Fitting a nanobody to the strands and loops of a cold-shock protein

How does a binder grip a surface that offers little grease? This site on a cold-shock protein from an unclassified Acidobacteriota consists of polar and hydrophobic strand residues bordered by acidic loops. A nanobody must cover the exposed carbon without stranding polar groups that would otherwise bond to water.

The target sequence is: MNATIQQMHRDRGTGSLIGEDGKTYTFRRNAVRDGWFHDLSEGATVTFDAAEPHEKLEAVRVRLVRP

The starting nanobody is: QVQLQESGGGLVQAGGSLRLSCAASGSISHKNMRTWYRQAPGKQREWVATMFSNGKKIYASSVEGRFTLSRDNAKNTVYLQMNSLKPEDTAVYYCNLVQGEDSYWGQGTQVTVSS

Backbone model:
């Protein structure tokens, strides 16, 4: 699913993103793939998968989409 | 495919307002993200705001409270209302559309804010 990074909480090693479904997901540093957590910034386009259970609204396999 | 055309840029005094348009034509999915970016000379491209297909909107902290997204679905057009403009808002504004694995860009529209 495509998403936009909403916030980065670098002090906690977490972030939030909004998916194409309009829902807000959280992710941890270790969910980032093919790149580094520190390379993500507010407004970046990423792809992600919703982690099970889906009601937790947690993102995994977060990948930066480069322009 | 998809083509994007930005319009509405121009020269404006500080404190003034402009409305940018991003018109999309072609095969547009119901699931898409429409994003405004801006780039000032010698700077990296900066995210401004994103409209999601369900109508949710998010803004960069530097523009929140001053800029407002809206859309006209019949025209496949997203608008950026820019109020209380500052000289630091001077840039070329680009529209981007992401759907599935595809990313489309317009040519940009110049916004110049004089003090």

Numbering runs sequentially along each chain, without an antibody scheme. All structures and binding effects here are computed from models, not measured. Each candidate mutates the nanobody and is compared with the running best, initially the starting design.

Problem: What does N32→L + S53→T do? N32 in CDR1 grazes target loop residue E20, and S53 in CDR2 hydrogen-bonds to its backbone.

Solution: The pair is predicted to be severely damaging. No reliable pose emerges, so the cause stays open.

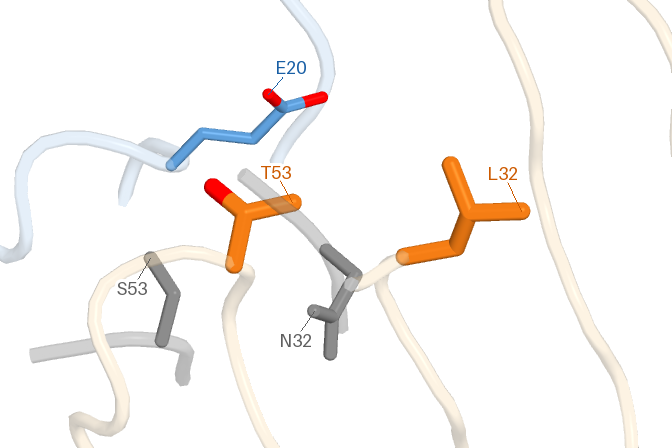
N32→L + S53→T near target E20, with old side chains gray, new ones orange and target residues blue. In every panel, a dashed line is a polar contact in that particular model; a bond that most other predictions lack is treated as absent in the text.

Problem: K56 in CDR2 lies against target I18 and G22, hydrogen-bonding to T24 and the G22 backbone. How does K56→I fare?

Solution: It is predicted to diminish binding. I56 touches only G22, although binder F52 picks up target E20. Losing lysine's reach and bonding tip probably explains the cost.

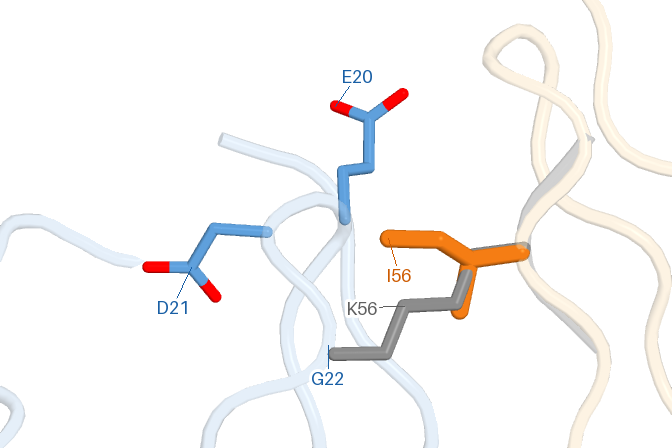
K56→I near target E20, D21 and G22, with the old binder laid onto the new pose.

Problem: What about F52→M + V98→K? F52 in CDR2 covers target I18 and G19, while V98 in CDR3 rests on target N2.

Solution: Together they are predicted to impair binding greatly, and the model cannot place the nanobody convincingly. Either the lost ring or the added charge could be responsible.

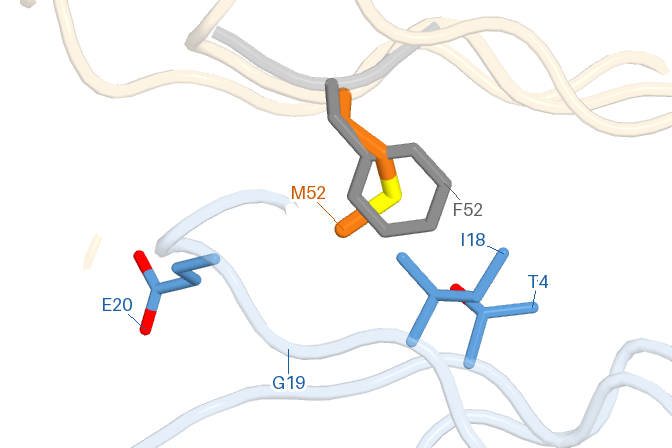
F52→M with target T4, I18, G19 and E20.

Problem: I58 in CDR2 sits on target strand residues T4 and I18. What happens with I58→F?

Solution: The mutation is predicted to be highly damaging. There is no dependable pose, but a rigid ring may be too bulky here.

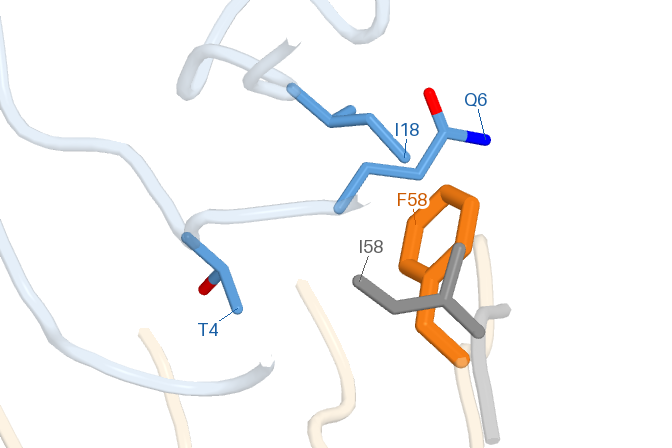
I58→F with target T4, Q6 and I18.

Problem: M33 in CDR1 spans target N2, A3 and E20. What follows from M33→N?

Solution: This is predicted to diminish binding sharply, leaving the pose uncertain. A short, polar amide probably cannot fill the space that flexible methionine occupies.

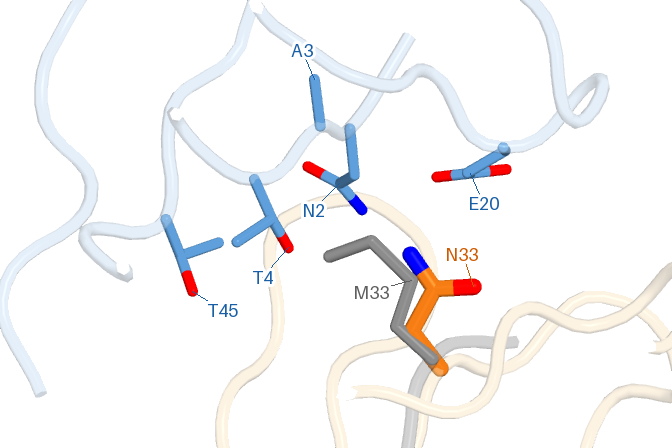
M33→N with target N2, A3, T4, E20 and T45.

Problem: Binder F52 and I58 share target I18, also touching G19 and T4 respectively. How does F52→L + I58→L do?

Solution: The combination is predicted to impair binding severely, with no trustworthy pose. Both replacements are hydrophobic, so shape may matter, but their effects cannot be separated here.

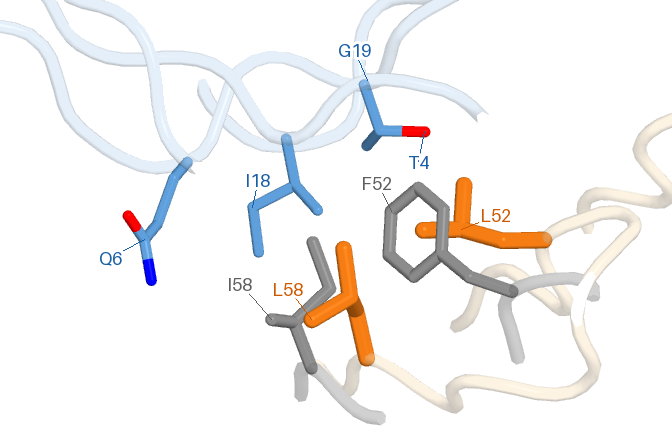
F52→L + I58→L with target T4, Q6, I18 and G19.

Problem: K31 in CDR1 only brushes target E20. What does K31→N change?

Solution: It is predicted to be tolerated, with essentially no difference, and is not kept. N31 is just as peripheral, suggesting that the lysine contributes little.

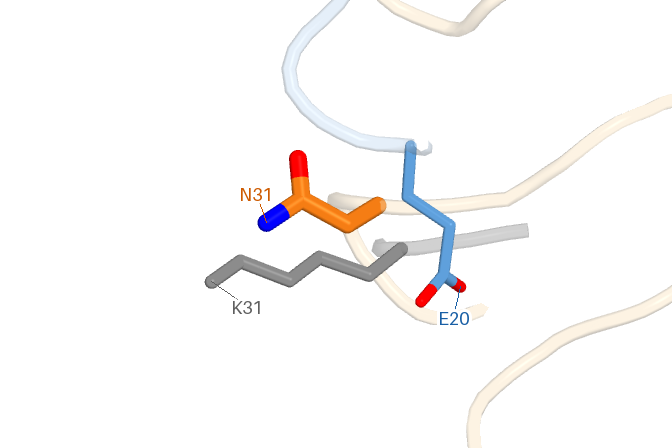
K31→N beside target E20.

Problem: What comes of K31→P + N54→F? K31 skims target E20, and N54 in CDR2 skims target D21 and G22.

Solution: These mutations are predicted to be very damaging, and no credible pose forms. Proline might distort CDR1, or phenylalanine might suit the acidic loop poorly.

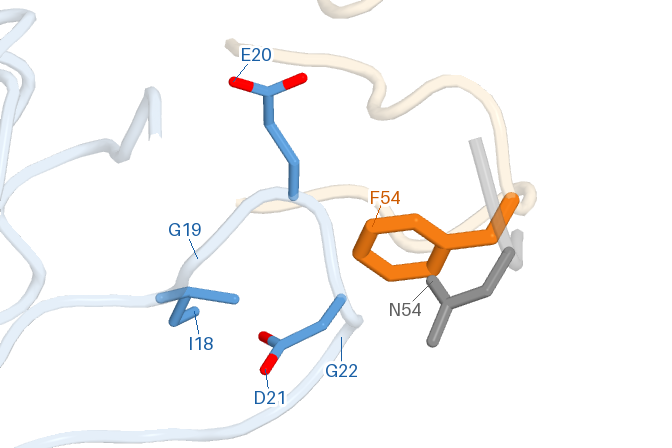
N54→F with target I18, G19, E20, D21 and G22.

Problem: How about K31→R + K57→T? K31 has its glancing contact with target E20, while K57 in CDR2 has no lasting target partner.

Solution: The pair is predicted to boost binding and becomes the running best. R31 lies against target E20 and D21, while T57 makes no stable contact. Arginine's broad, positive tip plausibly suits the acidic loop, though neither mutation is tested alone.

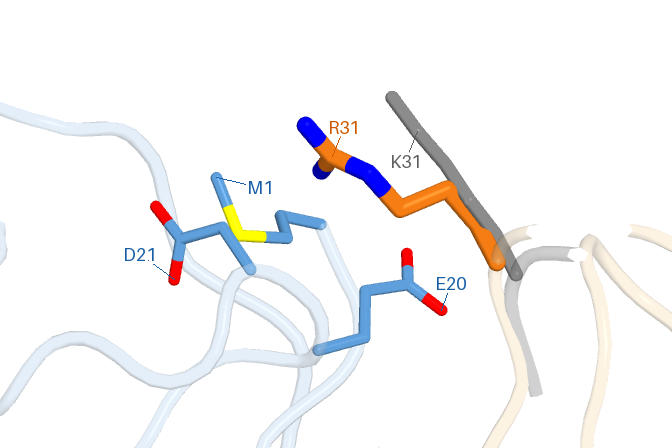
K31→R with target M1, E20 and D21.

Problem: Binder S53 bonds to the target's E20 backbone, and I58 covers target T4 and I18. What does S53→T + I58→V bring?

Solution: It is predicted to diminish binding drastically, with no reliable pose. Threonine's extra methyl could crowd the loop, or valine could fall short of the strands.

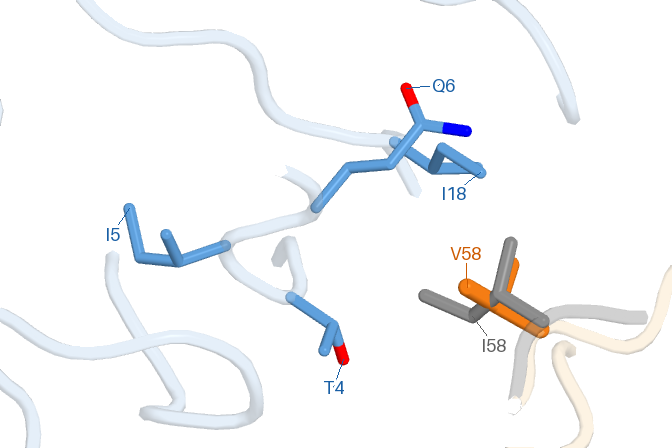
I58→V with target T4, I5, Q6 and I18.

Problem: With R31 and T57 in place, binder M33 still contacts target N2, A3 and E20. How does M33→N fare in this setting?

Solution: Again it is predicted to be severely damaging, and the pose is unresolved. Methionine's packing appears to matter in both backgrounds.

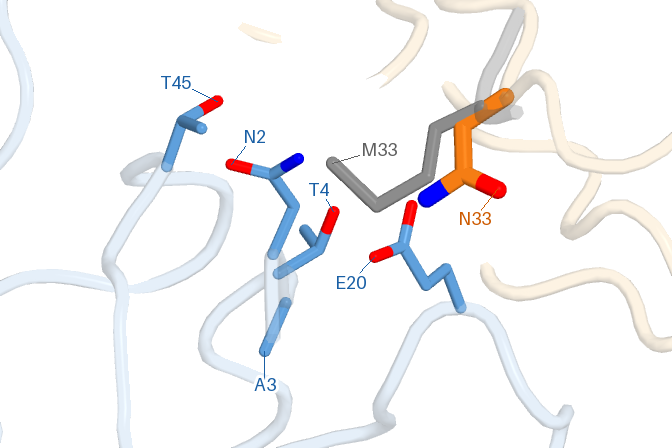
M33→N laid onto the earlier design's pose, with target N2, A3, T4, E20 and T45.

Problem: Binder V98 leans on target N2. What is the effect of V98→L?

Solution: The mutation is predicted to be advantageous and joins the running best. L98 still touches N2, and framework S61 gains a hydrogen bond to target E42. The longer side chain may seat the nanobody slightly differently.

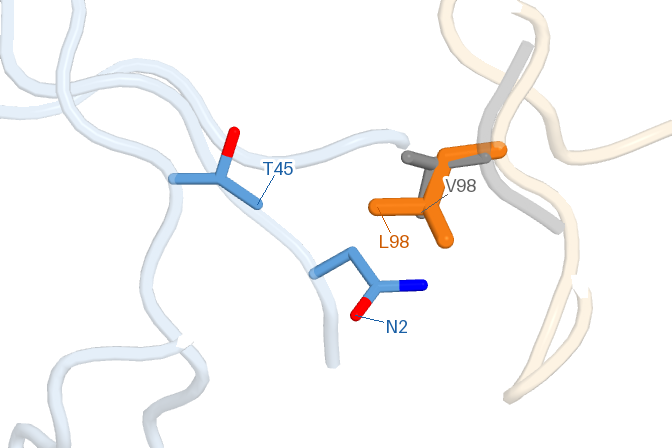
V98→L with target N2 and T45.

Problem: What happens with N32→D + S53→T? Binder N32 barely reaches target E20, whose backbone bonds to S53.

Solution: This pairing is predicted to impair binding heavily. T53 still bonds to that backbone and binder N54 gains a bond to target D21, but D32 makes no stable contact. Binder R31, M33 and S61 lose contacts with target E20, A3 and E42 respectively. Aspartate may be repelled by the acidic loop, although threonine also appears in two earlier candidates that fare badly.

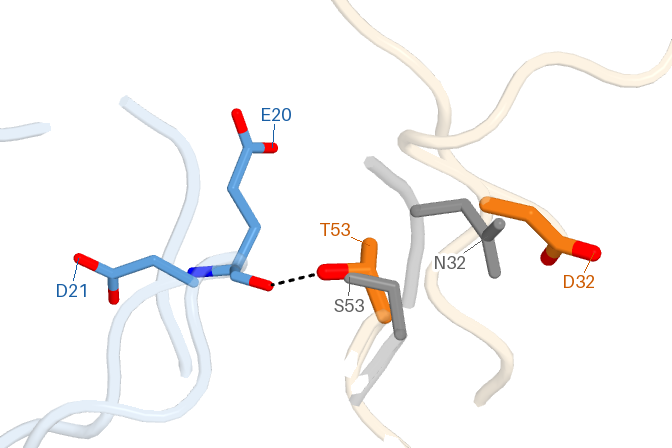
N32→D + S53→T with target E20 and D21.

Problem: Binder F52 now covers target T4, I18 and G19. What does adding a hydroxyl through F52→Y do?

Solution: It is predicted to diminish binding greatly. Y52 hydrogen-bonds to target T4 and the I18 backbone, and binder N54 and K56 gain bonds too, but S53 loses its bond to the target's E20 backbone. Accommodating the hydroxyl may shift CDR2, so new bonds need not mean a better fit.

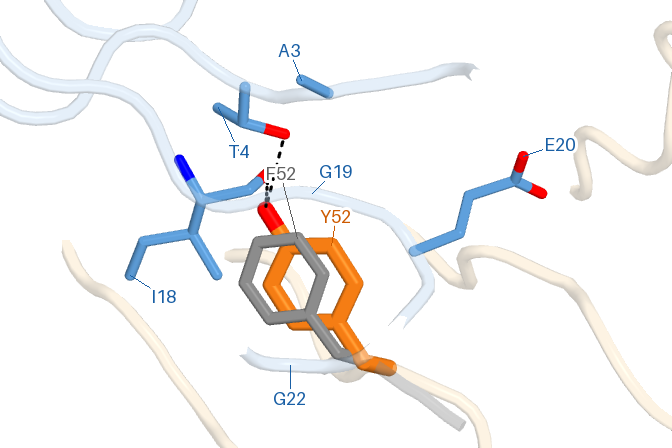
F52→Y with target A3, T4, I18, G19, E20 and G22.

Problem: G100 in CDR3 hydrogen-bonds through its backbone to target N2. What about G100→N?

Solution: The change is predicted to be strongly damaging. The bond survives, so contacts do not explain this. The loop may need glycine's flexibility or small size.

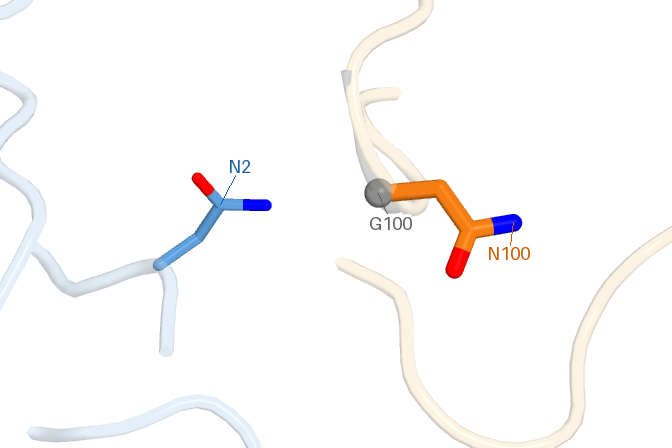
G100→N beside target N2.

Problem: Binder I58 rests on target T4 and I18. How does I58→L do alone?

Solution: It is predicted to improve binding and is carried into the running best. L58 keeps both partners and reaches target Q6, while S53 adds a backbone-to-backbone bond with target E20. Branching farther from the backbone probably fits better, without phenylalanine's bulk. This casts suspicion on F52→L in the earlier pair, though the background differs.

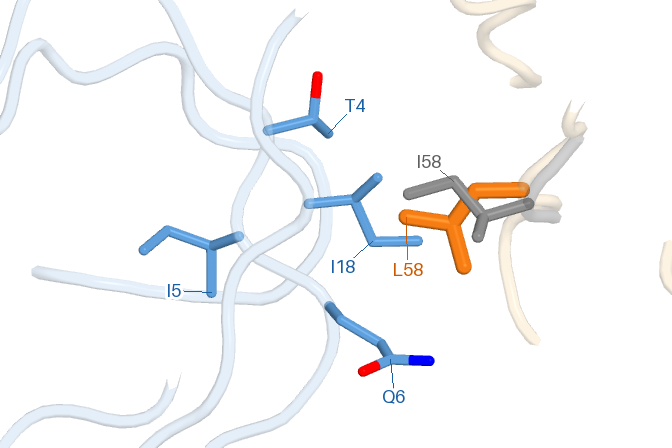
I58→L with target T4, I5, Q6 and I18.

Problem: Binder R31 now only grazes target M1, E20 and D21, while M33 lies on target N2, A3 and E20. What does R31→I + M33→N do?

Solution: The two are predicted to impair binding severely, yielding no convincing pose. M33→N does comparable harm alone, so little can be concluded about isoleucine.

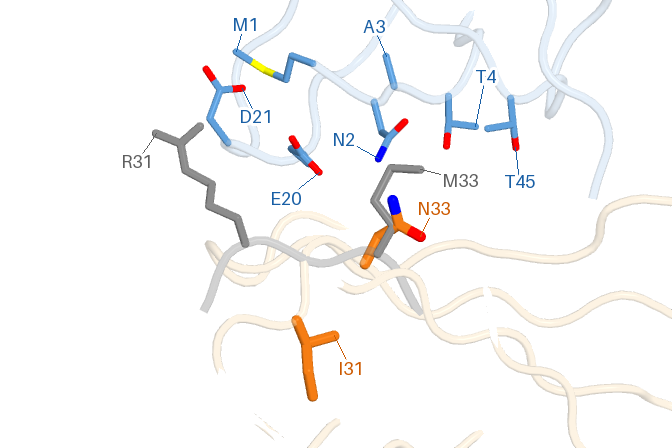
R31→I + M33→N laid onto the earlier design's pose, with target M1, N2, A3, T4, E20, D21 and T45.

The overall best design carries K31→R + K57→T + I58→L + V98→L. It is predicted to bind far better than the start, with a confidently modelled interface.

Its sequence is: QVQLQESGGGLVQAGGSLRLSCAASGSISHRNMRTWYRQAPGKQREWVATMFSNGKTLYASSVEGRFTLSRDNAKNTVYLQMNSLKPEDTAVYYCNLLQGEDSYWGQGTQVTVSS

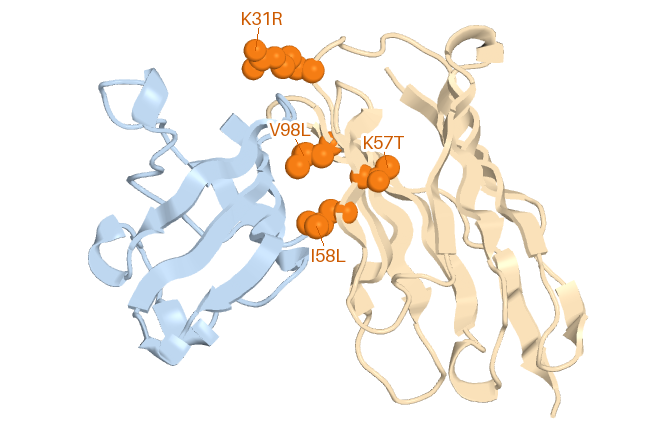
The final complex, with the target pale blue, the binder pale orange and side chains that differ from the start as orange spheres.

What does this target want? The predictions favor closely fitted hydrophobic side chains on its strands: binder M33 over target N2 and A3, F52 and L58 over T4 and I18, and L98 against N2. Framework W47 covers target T4, E42 and G43, and W105 meets P67, though neither is varied.

Around that core, they favor hydrogen bonds from binder S53 to the target's E20 backbone, K56 to T24, S61 to E42 and the G100 backbone to N2. Arginine at binder position 31 and threonine at 57 are supported only as a pair.

The predictions argue against asparagine at binder positions 33 and 100, tyrosine at 52, isoleucine at 56 and phenylalanine at 58. Threonine at 53 is suspect, although never tested alone. Shape seems decisive here, since even one added hydroxyl or a relocated methyl changes the modelled outcome.